Fitting an antibody to a DUF4087 domain

How does an antibody grip a surface with few large hydrophobic side chains to bury? That is the problem at this site on a DUF4087 domain-containing protein from Gammaproteobacteria. Its strands are polar and charged, and one loop carries adjacent glycines that offer only backbone.

The target sequence is: ALPAYSAQKVERRCGWFENPTPANVTLTDRDGTWEIATQGGYQANGDWPQLKPDQWIRTNRNYGYSCGCMTATADSDINRLDNLTKAVARPLAACRSDPALTEPEHPLASMSSAKSV

The starting antibody Fv is: VH: EVQLQESGPSLVKPSQTLSLTCSVTGDSITNYGWSWIRKFPGNKLEYMGYIDINGNTNYHPSLKSRISITRDTSKNQHYLQLSSVTTEDTATYYCANASYFYWGEGTLVTVSA VL: DIVLTQSPATLSVTPGDSVSLSCRASQSVSVYLHWYQQKSHESPRLLIKYATNRLSGIPSRFSGSGSGTDFTLSINSVETEDFGMYFCQQSYSLPSTFGGGTKLEIK

Backbone model:
């Protein structure tokens, strides 16, 4: 790991959980976009969220995004999460109603799972 | 502190294989994925490929038939091989970790007859 | 491949001016857009990850904004050490791609 001196706090973070392409995973909350996994590089340890199909917005085959929360060790020097626990999906409305958050853009989302409500 | 240094020839003839070494100090190469990037004359940057922490590779589609990225954990080095070079492969070559936080100094490689 | 178009190609300013550099993606890259500075004879230096996250040690006069296809790097009150090349890079889809760069130069 990097010398993650000042950011070794266990925190509960909630926001847009995005996996738009293979191995590319982030959580975006009011404090910014937190890296969970990168293509060819970093992958957080711990328990990854159990996705709920009716709350998952597809943007590329099975990849997409949802609203969620997780407990993690946060490294604020590089905006990276590790040691994930208690990751859960939330209703999309929880993120959509938060004015500090911007929903990921998705050209196909308006055509797909909106009917499951 | 992680530091990267590229090494290899500065002049390569067309049709030959360009071979570069990235030497890593300050941490084990098994703790990171590693990328090669090149900068053409005119300041154009091109991702070439990476090797991830498990040794799996991904290559730019335009280079896939000519490129190989490998590593030697006992020497703490990773390598770029680019076969069948042409003058269009003249560039400054950088190694970096896959998140691009650490970069080598870059090495200019000229492909010339 | 996702094409990133940076504009303007060259930006000539006097120290103290505030500037904005543009990066436009040919399709949405969500927040997976990153900004680099490269001064003469140096390696690229990561400034901002994920459109807006300024890294530790980067001066606060640098800020990023945008999502989707339109992104901006802003430098409030340019200092003499800021002159050089600026590149955007997307990590949304492989292959990762870079913009053509904006040269920030003294007027």
């Amino acid at each position: 790991a990097l010398p993650a001196y000042s950011a070794q706090k266990v925190e509960r973070r909630c926001g847009w959980f995005e996996n738009p392409t293979p191995a590319n995973v982030t959580l975006t909350d009011r404090d910014g976009t937190w890296e969970i996994a990168t293509q060819g590089g970093y992958q957080a340890n711990g328990d990854w969220p159990q996705l709920k199909p009716d709350q998952w917005i597809r943007t590329n085959r099975n990849y997409g995004y949802s609203c969620g929360c997780m407990t993690a060790t946060a490294d604020s020097d590089i905006n990276r999460l590790d040691n994930l626990t208690k990751a859960v999906a939330r209703p999309l409305a929880a993120c959509r109603s938060d004015p500090a958050l911007t929903e990921p853009e998705h050209p196909l989302a308006s055509m797909s799972s909106a009917k499951s409500v | 502190e992680v530091q990267l240094q590229e090494s290899g020839p500065s002049l390569v003839k067309p049709s030959q294989t360009l071979s570069l070494t990235c030497s890593v100090t300050g941490d084990s190469i098994t703790n990171y994925g590693w990328s090669w990037i090149r900068k053409f004359p005119g300041n154009k940057l091109e991702y070439m490929g990476y090797i991830d922490i498990n040794g799996n590779t991904n290559y730019h589609p335009s280079l896939k038939s000519r490129i190989s990225i490998t590593r030697d954990t006992s020497k703490n080095q990773h390598y770029l091989q680019l076969s069948s070079v042409t003058t269009e492969d003249t560039a400054t070559y950088y190694c970096a970790n896959a998140s691009y936080f650490y970069w080598g100094e870059g090495t200019l490689v000229t492909v010339s007859a | 491949d996702i094409v990133l178009t940076q504009s303007p190609a060259t930006l000539s300013v006097t120290p103290g001016d505030s500037v904005s550099l543009s990066c436009r993606a040919s399709q949405s890259v969500s927040v997976y857009l990153h900004w680099y500075q490269q001064k003469s004879h140096e390696s690229p230096r990561l400034l901002i990850k994920y459109a807006t996250n300024r890294l530790s040690g980067i001066p606060s006069r640098f800020s990023g904004s945008g999502s989707g296809t339109d992104f901006t790097l802003s430098i409030n009150s340019v200092e003499t050490e800021d002159f050089g090349m600026y590149f955007c890079q997307q990590s949304y889809s492989l292959p990762s791609t870079f913009g053509g760069g904006t040269k920030l130069e003294i007027k």

All structures here are computed rather than measured, so every effect on binding is a prediction. Numbering is sequential along each chain, and antibody residues are marked heavy or light.

The starting design is the first reference. Its heavy Tyr50, Asp52 and Ala98 gather around target Gly40, while light Tyr32 and Tyr50 lie against target Thr26. Each mutant is built from the current reference and compared with it.

Problem: What's the verdict on heavy Ile53→Lys/light Leu94→Glu?

Solution: Unfavourable, with far weaker predicted binding. In the reference, heavy Ile53 grazes target Gly40 and Gly41, and light Leu94 rests on target Gln39. Both become charged, but the mutant has no reliable pose to show which change matters. The reference stays.

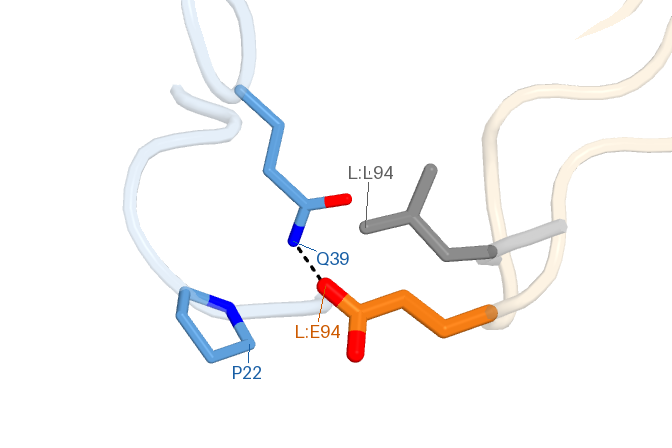
Light Leu94→Glu beside target Pro22 and Gln39, with the old side chain gray, the new one orange and target residues blue. Dashes in these pictures mark polar contacts in a single prediction; some don't hold up in repeat predictions, and the text doesn't count them.

Problem: Will heavy Ile53→Tyr/Asn58→Tyr let the antibody engage the target more strongly?

Solution: No, far less strongly in the model. Heavy Asn58 has no steady contact to lose, and heavy Ile53 very little. The added rings may be hard to accommodate, though no dependable pose confirms this. Neither is kept.

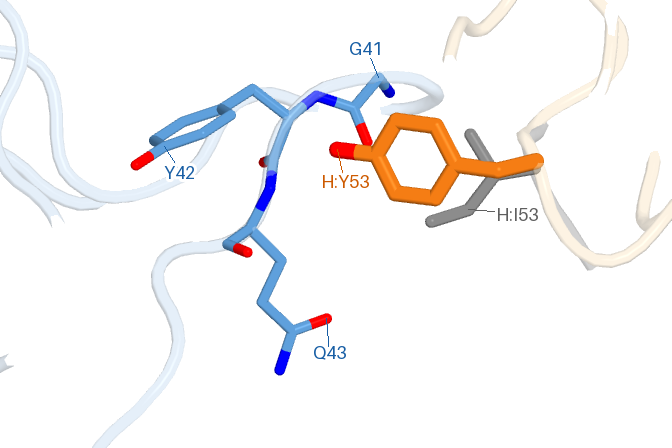
Heavy Ile53→Tyr, laid onto the reference pose, near target Gly41, Tyr42 and Gln43.

Problem: Does heavy Asp52→Leu/Ala98→Leu hurt or help binding?

Solution: It hurts predicted binding badly and is dropped. Both original residues sit against target Gly40, where bulkier leucines may prevent a close approach to the backbone. That is an inference, since the mutant's placement is uncertain.

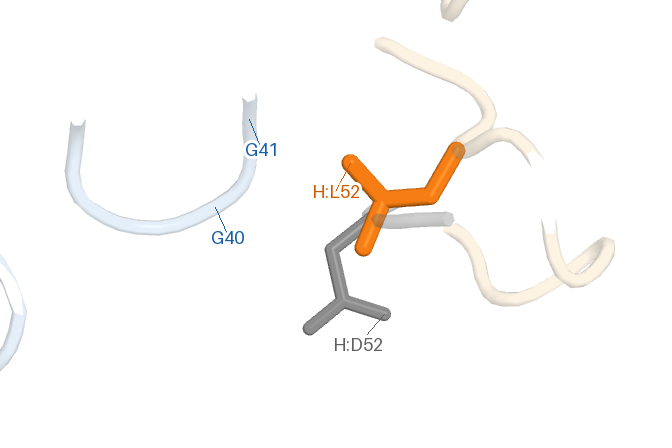
Heavy Asp52→Leu beside target Gly40 and Gly41.

Problem: What's the verdict on heavy Tyr50→His/light Leu94→Ala?

Solution: Unfavourable, with much weaker binding expected. Heavy Tyr50 covers target Gln39 and Gly40, and light Leu94 also leans on that glutamine. Shrinking both plausibly removes support for the loop. No convincing pose emerges, and the reference stands.

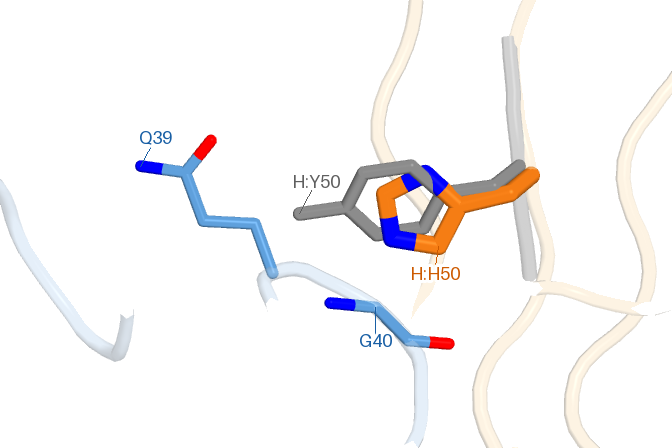
Heavy Tyr50→His, overlaid on the reference pose, with target Gln39 and Gly40.

Problem: Will heavy Ala98→Asn/light Leu94→Glu strengthen the grip?

Solution: No, the predicted grip is far weaker. Nonpolar side chains against target Gly40 and Gln39 become polar ones, which are costly to bury without partners. With no trustworthy pose, that explanation is tentative. The mutant is set aside.

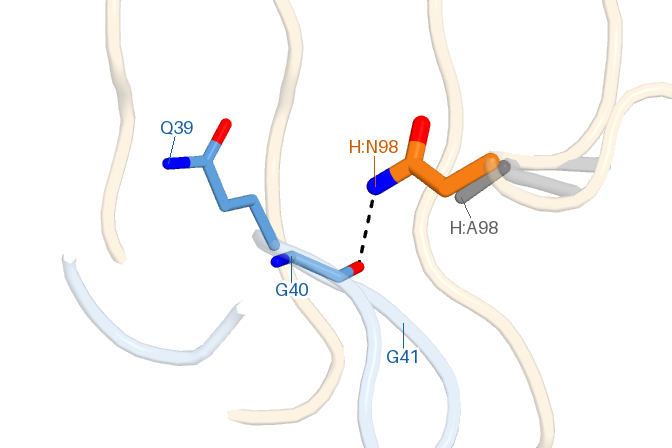
Heavy Ala98→Asn near target Gln39, Gly40 and Gly41.

Problem: Does heavy Asp27→Tyr/Ala98→Asn with light Tyr32→Trp/Tyr50→Thr hurt or help?

Solution: It hurts modelled binding severely. In the reference, light Tyr32 hydrogen-bonds to target Thr26 and light Tyr50 to target Glu35, while heavy Asp27 has no steady contact. Replacing both rings, along with the alanine on target Gly40, may disturb too much at once. The pose is unresolved, and nothing carries forward.

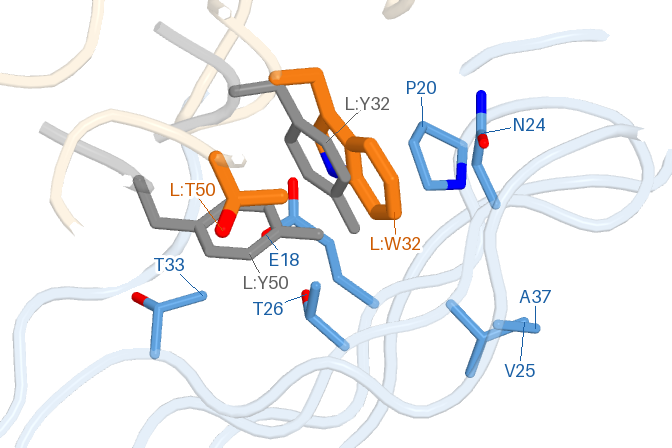
Light Tyr32→Trp/Tyr50→Thr among target residues including Pro20, Asn24, Thr26 and Thr33.

Problem: What's the verdict on heavy Ala98→Asp with light Tyr32→Gln/Ser56→Asp/Leu94→Lys?

Solution: Unfavourable, as predicted binding falls sharply. All these positions touch the target in the reference. Light Ser56 lies against target Asp77, so an aspartate there could be repelled, and light Gln32 has no ring to lay on target Pro20. No reliable pose separates the causes, and the reference holds.

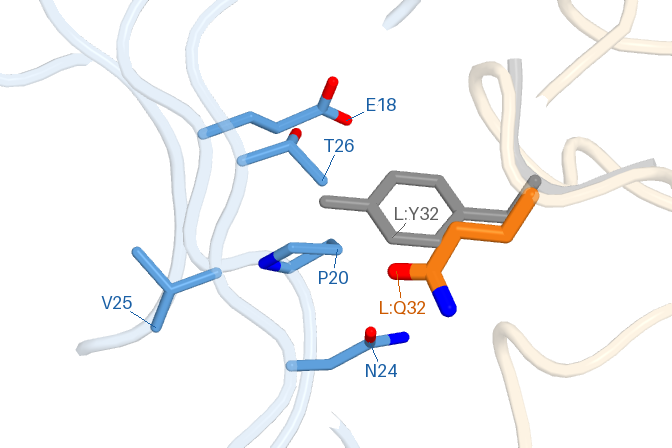
Light Tyr32→Gln, laid onto the reference pose, near target Glu18, Pro20, Asn24 and Thr26.

Problem: Will heavy Ile53→Leu/Asn54→Asp/Phe101→Tyr with light Val31→Phe engage the target more strongly?

Solution: No, much less strongly by prediction, so it is discarded. Light Val31 rests on target Thr33, where phenylalanine might be too large. The heavy positions make little or no contact and the mutant cannot be placed with confidence, so the loss is largely unexplained.

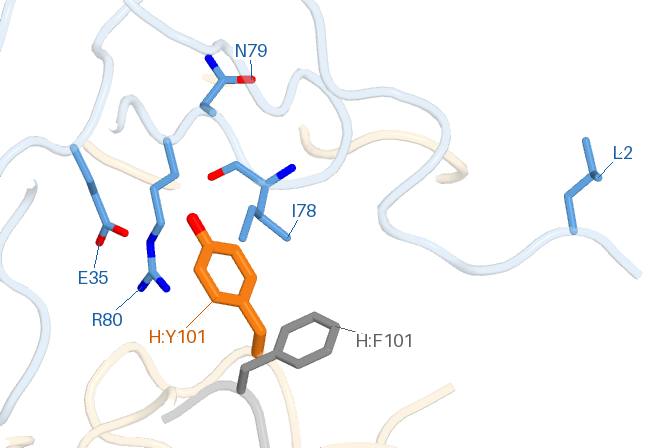
Heavy Phe101→Tyr with target residues including Glu35, Ile78, Asn79 and Arg80.

Problem: Does heavy Gly33→Ser/Tyr102→Trp hurt or help?

Solution: It hurts greatly in the model. Heavy Gly33 skims target Gly40 and Gly41, so even a small side chain could crowd them. Heavy Tyr102 has no steady contact, but without a clear pose an indirect effect remains possible. Both original residues stay.

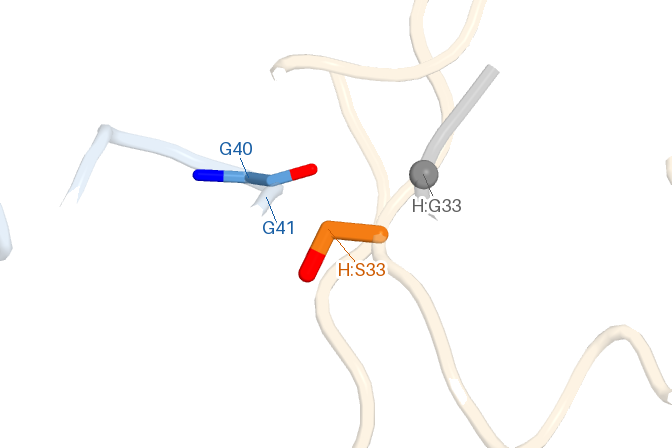
Heavy Gly33→Ser beside target Gly40 and Gly41.

Problem: What's the verdict on heavy Asp27→Gly/Ile51→Asp/Asp52→Ile with light Lys49→Leu?

Solution: Unfavourable, with far weaker computed binding. Light Lys49, a framework residue, forms a salt bridge with target Glu35 and a hydrogen bond to the backbone of target Ile78. Leucine can make neither. Heavy positions 51 and 52 also change beside target Gly40, and the pose is uncertain, so blame cannot be assigned. The reference remains.

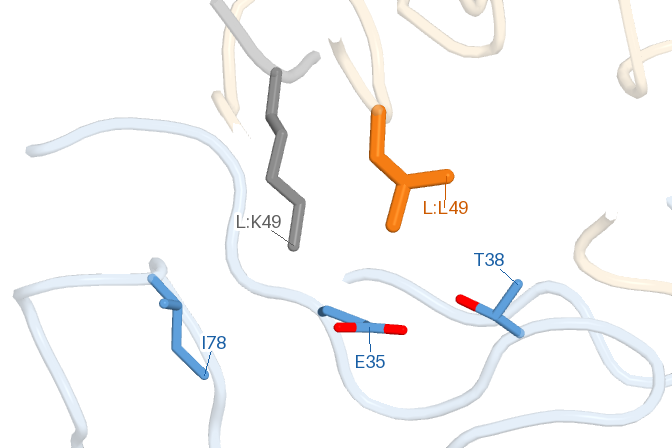
Light Lys49→Leu near target Glu35, Thr38 and Ile78.

Problem: Will heavy Phe101→Asn with light Tyr32→Met/Leu94→Glu/Pro95→Ile let the antibody bind more strongly?

Solution: Yes, far more strongly in the model, and this becomes the reference. Light Met32 gives up the tyrosine's hydrogen bond to target Thr26 and its contact with Asn24, lying instead along target Glu18, Pro20 and Thr26. Light Glu94 rests on target Thr21 and Pro22, whereas leucine touched Gln39. Light Tyr50 loses its hydrogen bond to target Glu35.

These contacts do not explain so large a gain. Heavy 101 and light 95 have no steady contact before or after, although replacing a proline may let light CDR3 settle differently. Light Glu94 also appears in earlier mutants that fare badly, so the credit belongs to the combination.

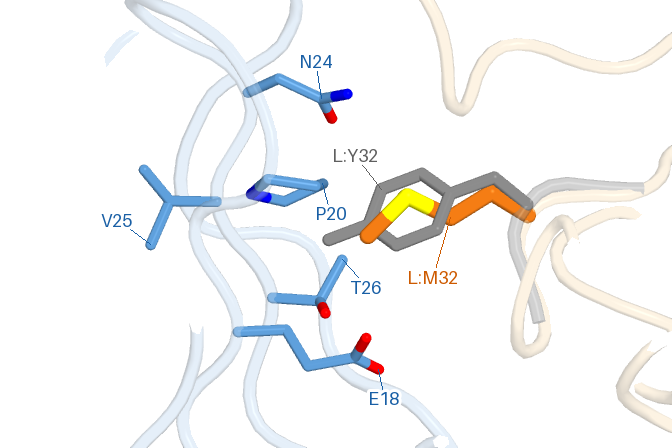
Light Tyr32→Met near target Glu18, Pro20, Asn24 and Thr26.

Problem: Does heavy Ile53→Lys/Ala98→Pro hurt or help?

Solution: It helps predicted binding, and both mutations join the reference. Where isoleucine only brushed target Gly40, heavy Lys53 lies against target Gln43, makes backbone-mediated hydrogen bonds with it, and bonds to target Asn45. Heavy Pro98 touches target Gly40 more lightly than alanine did.

The pose shifts as well. Heavy Gly33, Ser35 and Tyr47 now hydrogen-bond to the backbone of target Gly41, Gly40 and Gln39, respectively, which seems well suited to a glycine-rich loop. Light Met32 leaves target Thr26, and light Glu94 leaves target Thr21. This design contains both mutations of the very first mutant, so their effect evidently depends on the surrounding sequence.

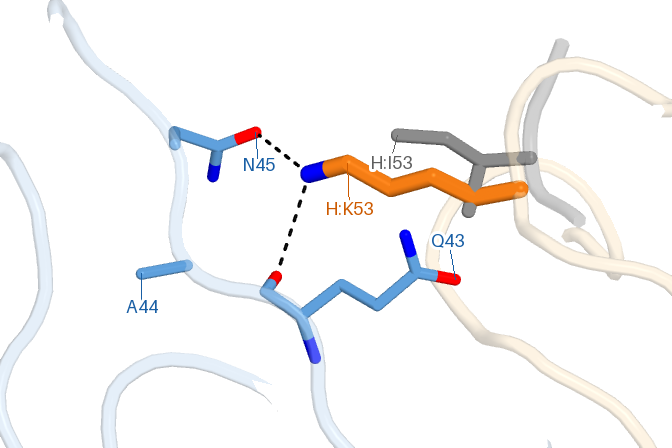
Heavy Ile53→Lys near target Gln43, Ala44 and Asn45, with the previous antibody laid onto the new pose.

Problem: What's the verdict on heavy Lys53→Gln/light Ser91→Pro?

Solution: Unfavourable, with much weaker predicted binding. Heavy Gln53 hardly reaches target Gln43, and the lysine's hydrogen bonds disappear. Light Pro91 retains the backbone bond to target Asn24, and light Lys49 gains one to the backbone of target Ile78. Losing the long, charged lysine is the likelier cause, though the proline is not tested alone. The reference is unchanged.

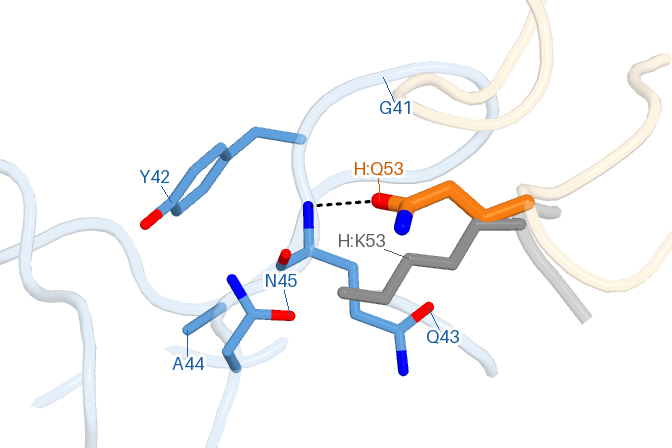
Heavy Lys53→Gln beside the target loop from Gly41 to Asn45.

Problem: Will light Ser30→Arg/Tyr92→Thr engage the target more strongly?

Solution: Yes, more strongly by prediction, making this the new reference. Light Arg30 turns serine's hydrogen bond with target Glu18 into a salt bridge and reaches target Pro104 and Glu105. Light Thr92 only grazes target Thr21, giving up the backbone bond there and the tyrosine's packing against target Pro20 and Pro107.

Light Lys49 gains a hydrogen bond to target Thr38, while light Val31 leaves target Thr33 and light Met32 leaves target Glu18 and Pro20. A positive charge among glutamates plausibly outweighs these losses, although the mutations are only tested together.

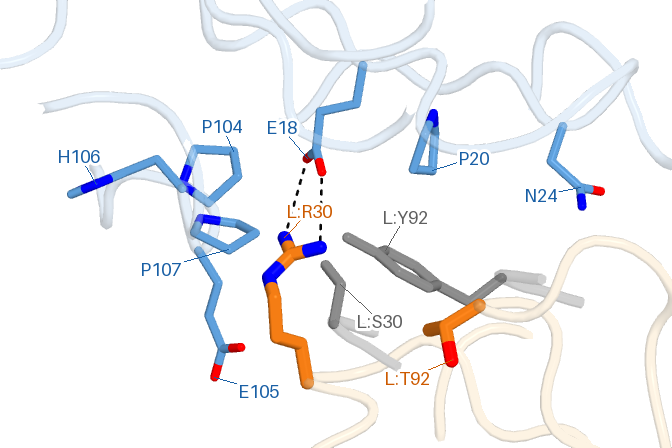
Light Ser30→Arg/Tyr92→Thr among target residues including Glu18, Pro20, Pro104, Glu105 and Pro107.

Problem: Does heavy Ser99→Asp/light Ser91→Thr hurt or help?

Solution: It hurts computed binding badly and is not kept. Heavy Ser99 hydrogen-bonds to target Glu35, whereas aspartate puts a negative charge beside that glutamate. Repulsion is the likely cost, since contacts with target Gly41, Tyr42 and Arg80 persist and light Thr91 keeps the backbone bond to target Asn24.

New contacts fail to compensate. Heavy Asp99 bonds to target Thr38, the light Ser93 backbone bonds to target Thr21, and light Lys49 trades target Thr38 for a salt bridge with Glu35.

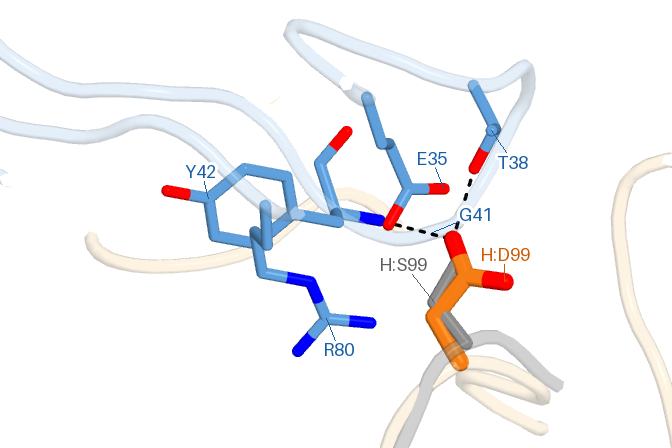
Heavy Ser99→Asp near target Glu35, Thr38, Gly41, Tyr42 and Arg80.

The best design overall carries heavy Ile53→Lys/Ala98→Pro/Phe101→Asn and light Ser30→Arg/Tyr32→Met/Tyr92→Thr/Leu94→Glu/Pro95→Ile. It is predicted to bind far better than the start, with a confidently modelled interface.

Its sequence is: VH: EVQLQESGPSLVKPSQTLSLTCSVTGDSITNYGWSWIRKFPGNKLEYMGYIDKNGNTNYHPSLKSRISITRDTSKNQHYLQLSSVTTEDTATYYCANPSYNYWGEGTLVTVSA VL: DIVLTQSPATLSVTPGDSVSLSCRASQSVRVMLHWYQQKSHESPRLLIKYATNRLSGIPSRFSGSGSGTDFTLSINSVETEDFGMYFCQQSTSEISTFGGGTKLEIK

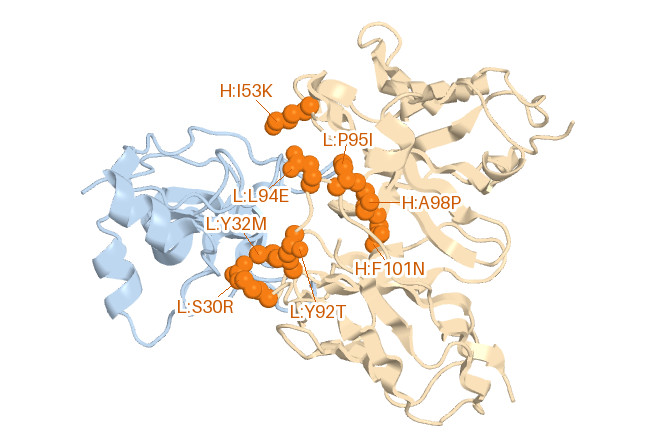
The whole final complex, with the target pale blue, the antibody pale orange and side chains that differ from the start as orange spheres.

What does this target want? The predictions favour a close, hydrogen-bonded fit to its loop from Gln39 to Asn45. Heavy Gly33, Ser35, Tyr47 and Asn97 bond to the loop's backbone, heavy Tyr50 and Tyr100 supply aromatic packing, and a lysine at heavy 53 reaches target Gln43 and Asn45.

Around that loop, they favour complementary charges: light Arg30 against target Glu18, and light Glu94, which in the final model pairs with target Arg61. Target Glu35 suits a small, neutral hydrogen-bond donor at heavy 99, with light Lys49 and Tyr50 packed alongside.

The predictions argue against an acid near target Glu35, against shrinking heavy Tyr50, and against crowding the target glycines from heavy 33, 52 or 98, although compact proline is accepted at heavy 98. Every mutation here comes with others, so these preferences are inferences that may change with the surrounding sequence.